# Nanobody mutants against a Prevotella antibiotic biosynthesis monooxygenase

The target was an antibiotic biosynthesis monooxygenase from an unclassified Prevotella, possibly a single domain of the protein.

Target sequence: MIRLNCFFTLADEEKKKAFVSLAQELVEKSRTDAGCIAYDILFSCTNPLAGMICETWQDQASLDLHAHAEHFTRLVPQIKALTVEGMKRDDFLF

The site was mostly helical, running from target Gln60 to Lys80, with Arg89 contributed by a strand. The binder was a 118-residue nanobody (VHH).

Starting sequence: EVQLQESGGGLVQAGGSLRLSCAASGSTFSTLSAGWYRQAPGKQREVVAVILSDGSAAYVDSVKGRFTISRDNAKNTVYLQMNSLKPEDTAVYYCNVFDKRVDYIFEWGKGTLVTVSS

Predicted complex (target, then binder):
Amino acid sequence: MIRLNCFFTLADEEKKKAFVSLAQELVEKSRTDAGCIAYDILFSCTNPLAGMICETWQDQASLDLHAHAEHFTRLVPQIKALTVEGMKRDDFLF
Amino acid sequence: EVQLQESGGGLVQAGGSLRLSCAASGSTFSTLSAGWYRQAPGKQREVVAVILSDGSAAYVDSVKGRFTISRDNAKNTVYLQMNSLKPEDTAVYYCNVFDKRVDYIFEWGKGTLVTVSS
Repeated sequence: MIRLNCFFTLADEEKKKAFVSLAQELVEKSRTDAGCIAYDILFSCTNPLAGMICETWQDQASLDLHAHAEHFTRLVPQIKALTVEGMKRDDFLF
Repeated sequence: EVQLQESGGGLVQAGGSLRLSCAASGSTFSTLSAGWYRQAPGKQREVVAVILSDGSAAYVDSVKGRFTISRDNAKNTVYLQMNSLKPEDTAVYYCNVFDKRVDYIFEWGKGTLVTVSS
């Protein structure tokens, strides 16, 4: 299985409001992707403008399909554009 | 930017076969990944198959064993061989190309209609 932790920071609460709207759709649709075991977006309790997208995928093929899904290709560029410096992704095989 | 032209759709009886082609114009096709997508009436556009620049491929479960994605880098073309077609495969089929090192670069073509009659 593959775990992804995608860290991000937002500049202000206006950016966060826009981010959450897009993120709710991304989470809902990504959870229905084949091989998705877990998918959520979480915010830090010590910095409410910092967060992480956490994902667990059955295998590399499932992740490759997800990365090319319509909702990914439409929403992820918009989500990244709202972040201060994009996302830092840490990949874990287990 | 890459421009895409899908072709090869048509009307076919259930159990039949079609081969879709996607011609890409623009620069470095061989370094990109590519995907085939479909959109049935009233449904969202969904990925069907992907092929990475190294030739490795992945398929959604509903088409595994029936569909084969392939690429010809010399012709800047991606193919989808569709065998054992079912009425639920009826959709407009689109291709796209991606660079996974940067945010995806995509421009949807007009698509090609596949109709599978029972």

All structures and binding effects described here were computed, not measured. Residues were numbered sequentially along each chain, without an antibody numbering scheme, and belong to the binder unless labelled as the target's. Each mutant was made from and compared with the incumbent, the best design at that point.

## 1. p.Phe98Met

Phe98, in CDR3, packed against target His68 and Thr73. Replacing it with methionine was predicted to be neutral, so the starting design remained the incumbent. Met98 kept target His68 and exchanged Thr73 for Ala67 and Phe72, suggesting that a flexible hydrophobic chain could stand in for the ring in this pose.

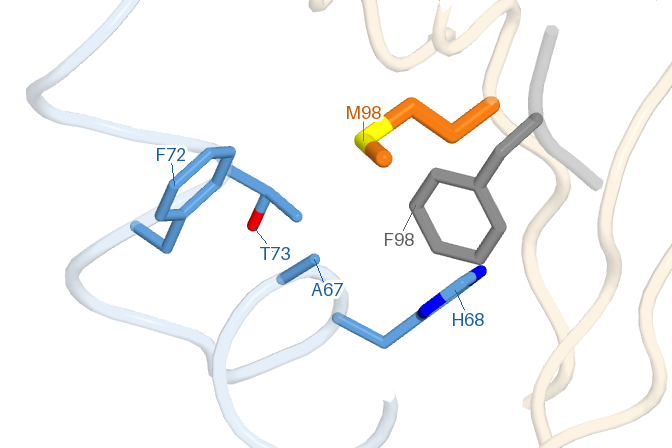
p.Phe98Met beside target Ala67, His68, Phe72 and Thr73, with the old side chain gray, the new one orange and the target's residues blue. The close-ups each come from a single predicted structure, whose polar contacts are dashed; the text counts only contacts that most of the models share.

## 2. p.Val50His and p.Phe98Asn

Val50, in CDR2, lay against target Asp64, Leu65 and His68, while Phe98 touched target His68 and Thr73. The calculation strongly disfavored the pair. No reliable pose emerged, perhaps because both mutations put polar groups where hydrophobic side chains had packed.

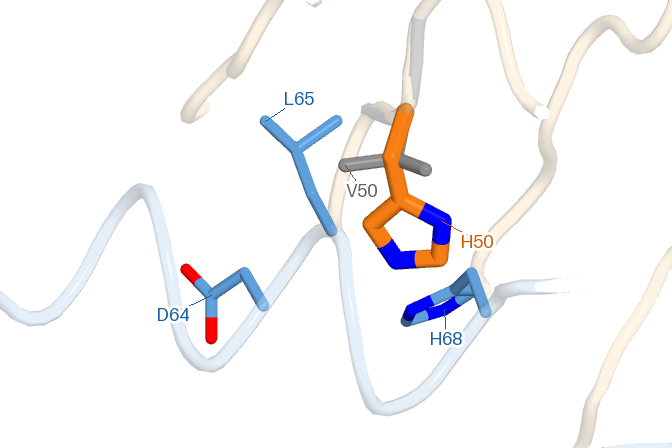
p.Val50His, laid onto the incumbent's pose, with target Asp64, Leu65 and His68.

## 3. p.Phe98Tyr and p.Phe106Leu

These CDR3 phenylalanines both contacted target Thr73, and Phe98 also met target His68. Together, the mutations were predicted to be strongly deleterious. The complex could not be modelled with confidence, leaving it unclear whether the added hydroxyl, the lost ring or both were responsible.

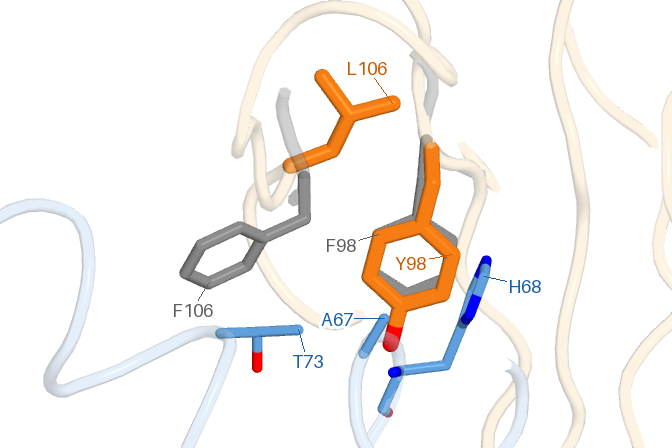
p.Phe98Tyr and p.Phe106Leu, laid onto the incumbent's pose, with target Ala67, His68 and Thr73.

## 4. p.Thr28Phe

Thr28, in CDR1, had no persistent contact with the target. Phenylalanine here was favored by the calculation, and the mutant became the incumbent.

Phe28 made no steady contact either, but the pose shifted. Leu52 now packed against target Gln60 and Ala61, and the hydrogen bond from framework Tyr37 moved from the backbone of target His68 to its side chain. Val47 lost target Ala69, and Val50 lost target His68. The benefit was presumably indirect, perhaps through the shape of CDR1.

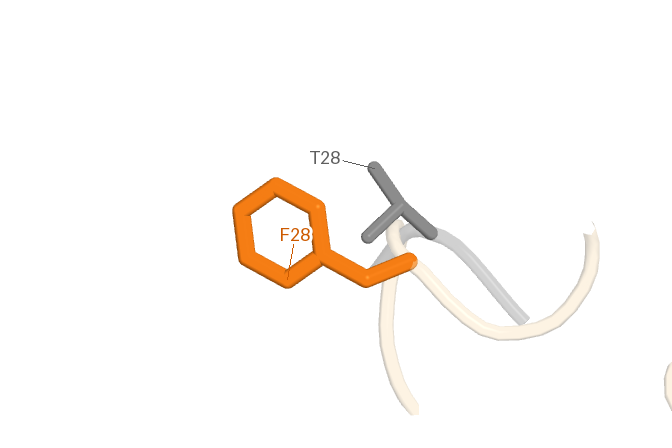
p.Thr28Phe, with the old binder laid onto the new pose and no target residue near enough to be drawn.

## 5. p.Ser33Tyr, p.Phe98Ala and p.Asp103Tyr

In the shifted pose, Ser33 of CDR1 grazed target Asp64, Phe98 packed on target Asp64 and His68, and Asp103 of CDR3 formed a salt bridge with target Lys80. This combination was heavily disfavored by the calculation and gave no dependable pose. Lost packing, a lost charge pair and added bulk at position 33 were all plausible causes.

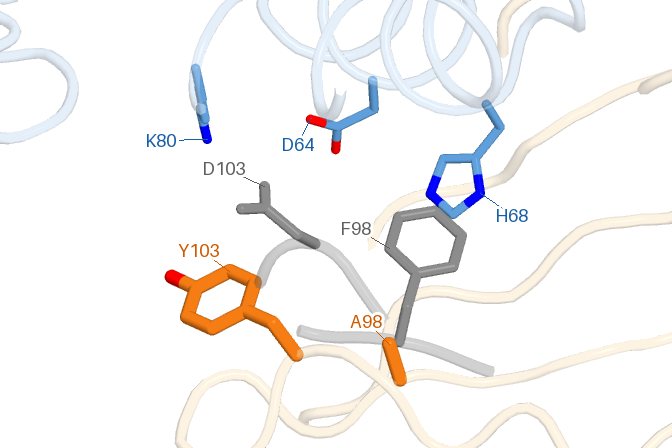
p.Asp103Tyr and p.Phe98Ala, laid onto the incumbent's pose, with target Asp64, His68 and Lys80.

## 6. p.Leu52Arg

Leu52, in CDR2, rested on target Gln60, Ala61 and Asp64. The change to arginine was predicted to be deleterious. Arg52 formed a salt bridge with target Asp64 and kept Gln60, but not Ala61. As the pose shifted, Val50 regained target His68, Phe98 lost target Asp64, and Lys100 approached target Arg89. The lost packing and that meeting of positive charges may have outweighed the salt bridge.

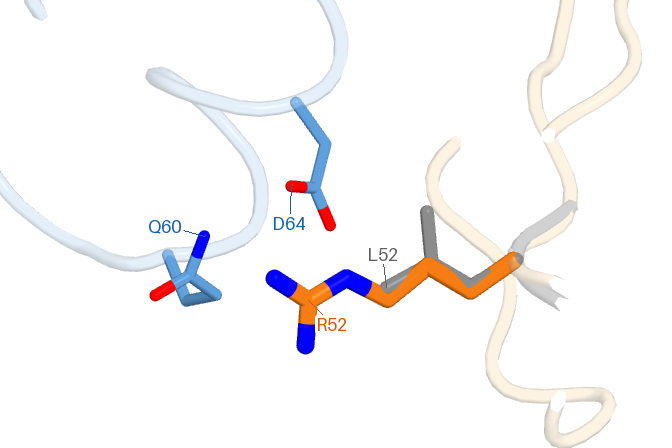
p.Leu52Arg with target Gln60 and Asp64, the old binder laid onto the new pose.

## 7. p.Phe98Met

This mutation was now made alongside Phe28, where Phe98 contacted target Asp64 and His68. The calculation disfavored it. Met98 retained only target His68, and a shift in pose took Leu52 off target Gln60 and Ala61. Ser33 gained a hydrogen bond to target His68, Val50 packed on the same residue, and Ile105 reached target Thr73. These gains apparently did not compensate for losing the CDR2 packing that had arrived with Phe28.

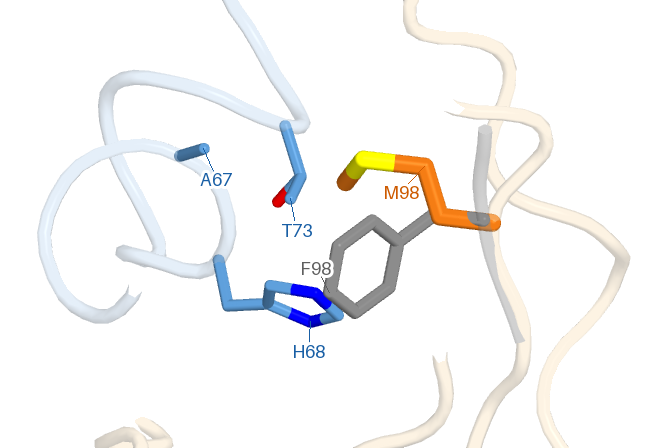
p.Phe98Met with target Ala67, His68 and Thr73, the old binder laid onto the new pose.

## 8. p.Ser56Phe

Ser56, in CDR2, only brushed target Ala61. A strongly deleterious effect was predicted for phenylalanine. No credible pose was found, suggesting that the ring did not fit or that the loop needed its small polar residue.

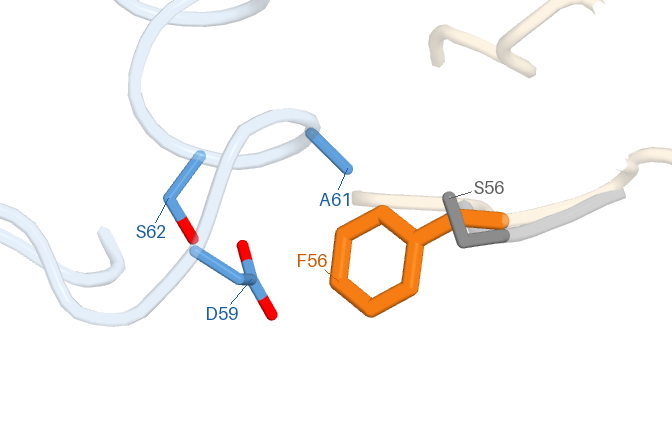
p.Ser56Phe, laid onto the incumbent's pose, with target Asp59, Ala61 and Ser62.

## 9. p.Ala58Val, p.Phe98Gln and p.Lys100Asn

Ala58, in CDR2, sat against target Ala61 and Leu65. In CDR3, Phe98 packed on target Asp64 and His68, and Lys100 marginally touched target Asp64. The triple mutant was strongly disfavored by the calculation, and its placement was uncertain. Crowding at position 58 or polarity at position 98 could have contributed.

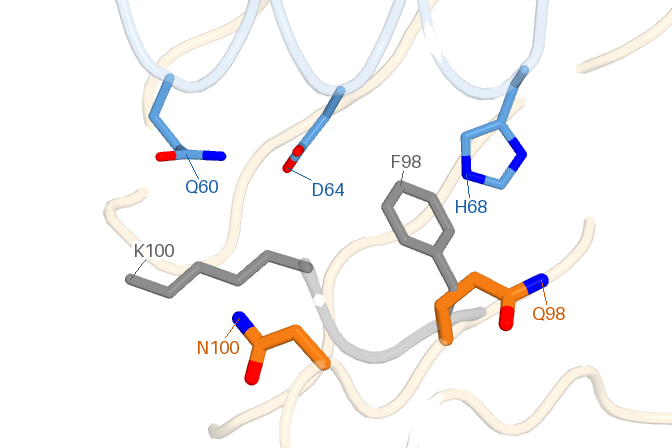
p.Phe98Gln and p.Lys100Asn, laid onto the incumbent's pose, with target Gln60, Asp64 and His68.

## 10. p.Leu52Arg, p.Phe98Met and p.Tyr104Glu

Leu52 contacted target Gln60, Ala61 and Asp64, Phe98 contacted target Asp64 and His68, and Tyr104 of CDR3 had no stable partner. The combination was predicted to be beneficial, and all three mutations passed into the new incumbent.

In a shifted pose, Arg52 made a salt bridge with target Asp64 and a hydrogen bond to target Gln60, packing on both. Met98 lay against target His68 and Glu104 against target Pro77. Ser33 gained a hydrogen bond to target His68, Val50 packed there too, and Asp103 reached target Phe72. Because the first two mutations had each been disfavored alone, the gain probably reflected Glu104, cooperation among the mutations, or both.

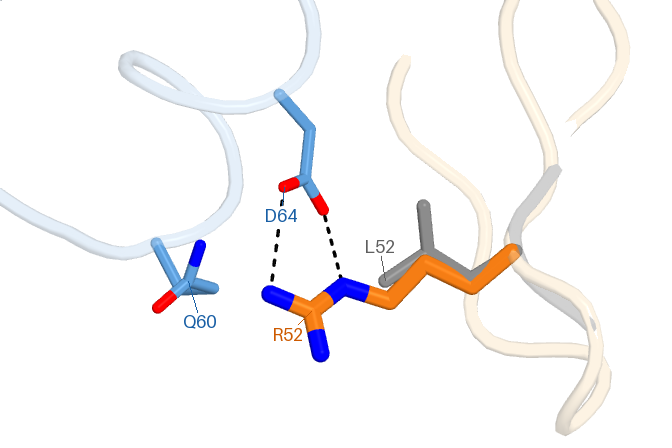
p.Leu52Arg with target Gln60 and Asp64, the old binder laid onto the new pose.

## 11. p.Val102Ile

Val102, in CDR3, made no lasting contact with the target. Isoleucine was predicted to be neutral and was not retained. It only skimmed target Lys80, so the extra carbon probably buried little surface.

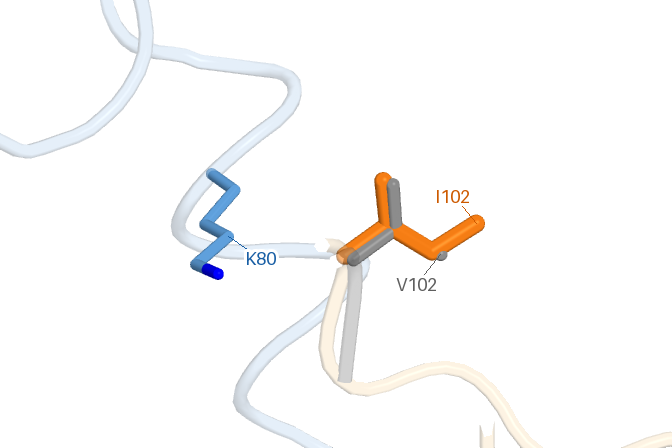
p.Val102Ile beside target Lys80.

## 12. p.Gly35Arg and p.Ala58Trp

Gly35, in CDR1, lightly touched target His68, and Ala58 packed on target Ala61 and Leu65. The calculation weighed heavily against this mutant and returned no trustworthy pose. Very large side chains had replaced very small ones facing the helix, making steric interference a likely cause.

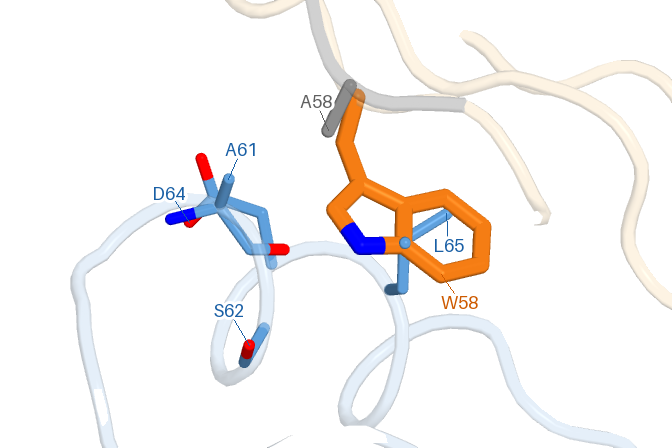
p.Ala58Trp, laid onto the incumbent's pose, with target Ala61, Ser62, Asp64 and Leu65.

## 13. p.Ser33Phe

Ser33 was hydrogen-bonded to target His68. Its replacement by phenylalanine was predicted to be deleterious. The ring packed on target Asp64 and His68 but could not supply the hydrogen bond, suggesting that a small hydroxyl suited this spot better than added nonpolar surface.

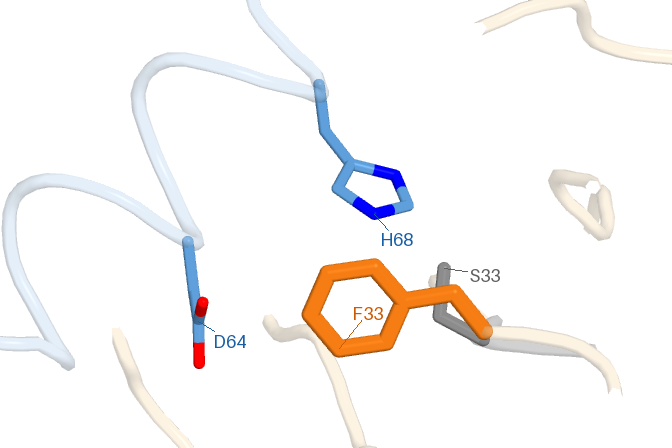
p.Ser33Phe beside target Asp64 and His68.

## 14. p.Ala34Leu, p.Val50Tyr and p.Glu104Phe

Ala34, in CDR1, had slight contact with target His68. Val50 packed on target Asp64, Leu65 and His68, and Glu104 on target Pro77. The set was predicted to be severely deleterious, and no convincing complex was obtained. Each mutation added bulk, possibly crowding the interface or the nanobody's own core.

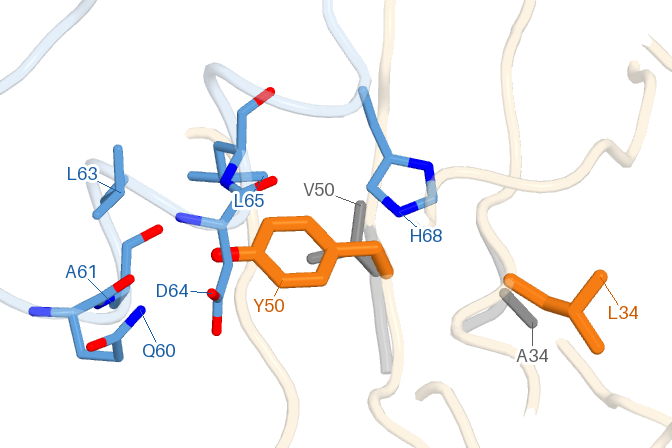
p.Val50Tyr and p.Ala34Leu, laid onto the incumbent's pose, with target Gln60, Ala61, Leu63, Asp64, Leu65 and His68.

## 15. p.Asp103Glu and p.Ile105Leu

In CDR3, Asp103 packed on target Phe72 and paired with target Lys80, while Ile105 touched target Thr73. The calculation favored these conservative changes, and the mutant became the incumbent. Glu103 kept the aspartate's contacts and added a salt bridge to target Arg89, and Leu105 stayed on target Thr73. The longer reach of glutamate offered a plausible explanation, although neither mutation was tested alone.

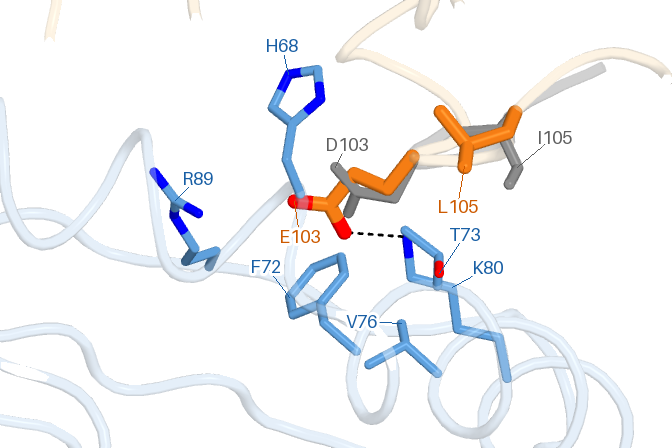
p.Asp103Glu and p.Ile105Leu with target His68, Phe72, Thr73, Val76, Lys80 and Arg89.

## 16. p.Arg52Leu and p.Glu104Gln

Arg52 packed on target Gln60 and Asp64 and formed a salt bridge with the latter, and Glu104 lay on target Pro77. Neutralizing both charges was strongly disfavored by the calculation. Leu52 retained only packing on target Asp64, while Gln104 still touched target Pro77. The visible losses were at position 52, but the charge at position 104 may also have mattered, given the nearby target Lys80.

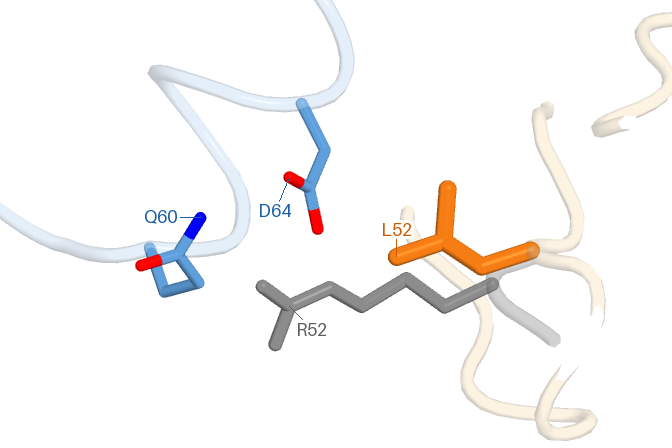
p.Arg52Leu beside target Gln60 and Asp64.

## 17. p.Val50Leu and p.Arg52His

Val50 contacted target Asp64, Leu65 and His68, and Arg52 engaged target Gln60 and Asp64. This pair was predicted to be deleterious. Leu50 kept the valine's partners, but His52 lost target Gln60 and offered target Asp64 a hydrogen bond in place of the salt bridge. Ser33 also lost its bond to target His68. New framework contacts, a hydrogen bond from Gln44 to target Glu70 and packing of Val47 and Val60 on target Leu65, seemingly did not offset these losses.

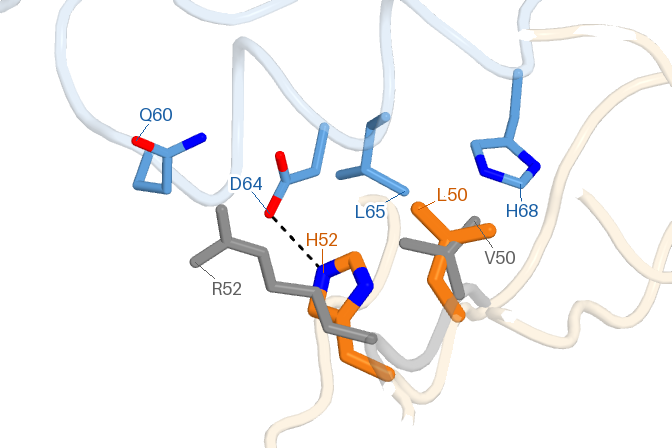
p.Val50Leu and p.Arg52His with target Gln60, Asp64, Leu65 and His68.

## 18. p.Lys100Arg

Lys100 had no consistent target contact in the incumbent. The calculation was indifferent to arginine, and lysine was kept. Arg100 likewise found no partner. Glu103 lost its salt bridge to target Arg89 without an evident penalty, which cautioned against crediting that bridge alone for the gain in mutant 15.

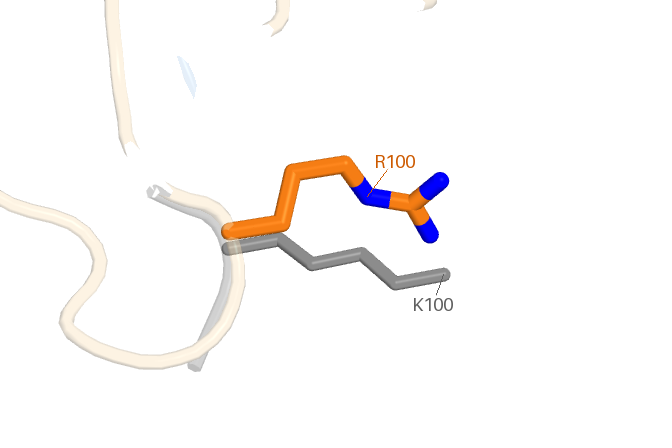
p.Lys100Arg, with no target residue near enough to be drawn.

## 19. p.Ser33Tyr, p.Gly35Ser and p.Val50Asn

All three original residues met target His68: Ser33 by a hydrogen bond, Gly35 glancingly, and Val50 by packing that extended to target Asp64 and Leu65. The prediction was strongly deleterious, and no pose could be assigned with confidence. Added bulk and altered polarity around the histidine may have disrupted the center of the interface.

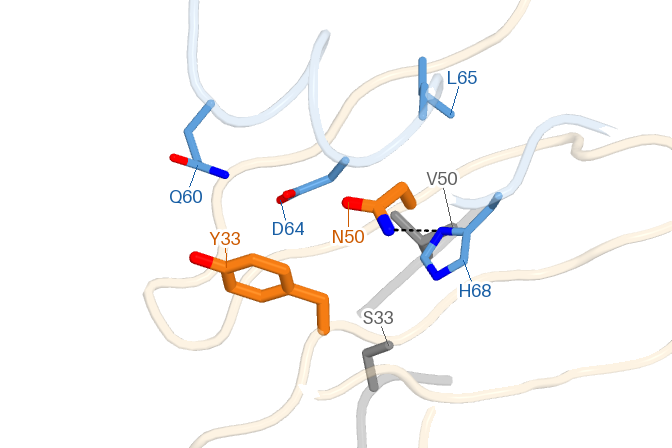
p.Val50Asn and p.Ser33Tyr, laid onto the incumbent's pose, with target Gln60, Asp64, Leu65 and His68.

## Final design and preferences of the target

Mutant 15 was the best overall, carrying p.Thr28Phe, p.Leu52Arg, p.Phe98Met, p.Asp103Glu, p.Tyr104Glu and p.Ile105Leu. The calculation strongly favored it over the starting design, although confidence in its interface was only moderate.

Final sequence: EVQLQESGGGLVQAGGSLRLSCAASGSFFSTLSAGWYRQAPGKQREVVAVIRSDGSAAYVDSVKGRFTISRDNAKNTVYLQMNSLKPEDTAVYYCNVMDKRVEELFEWGKGTLVTVSS

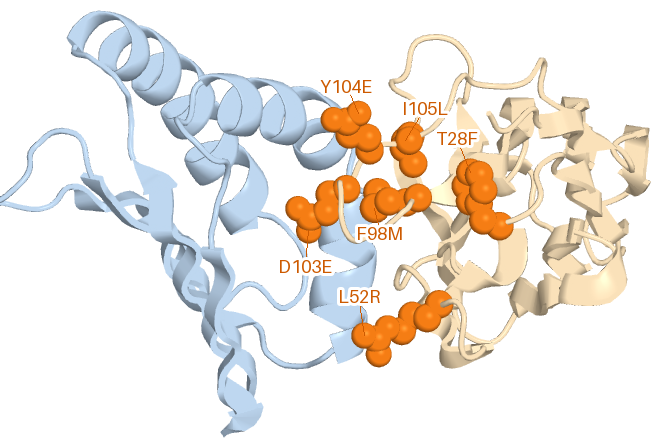
The whole final complex, with the target pale blue, the binder pale orange and side chains that differ from the start as orange spheres.

The predictions favored a close fit around target His68, with hydrogen bonds from Ser33 and Tyr37 and packing from Tyr37, Val47, Val50 and Met98. Small hydrophobic residues, Val50 and Ala58, covered target Leu65. Charges flanked this center: Arg52 faced target Asp64 and Gln60, and Glu103 faced target Lys80 and, less critically, Arg89. CDR3 also packed along the helical surface, with Glu103 on target Phe72, Leu105 on Thr73 and Glu104 on Pro77. Phe28 was favored despite lying outside the interface, whereas Arg52 and Met98 were favored only when introduced together with Glu104.

The predictions argued against aromatic rings at positions 33 and 56. With less certainty, because the mutations came in groups, they also disfavored enlarging positions 34, 35 and 58, replacing Val50, placing small or polar residues at position 98, and removing the charges at positions 52, 103 and 104 once these were established.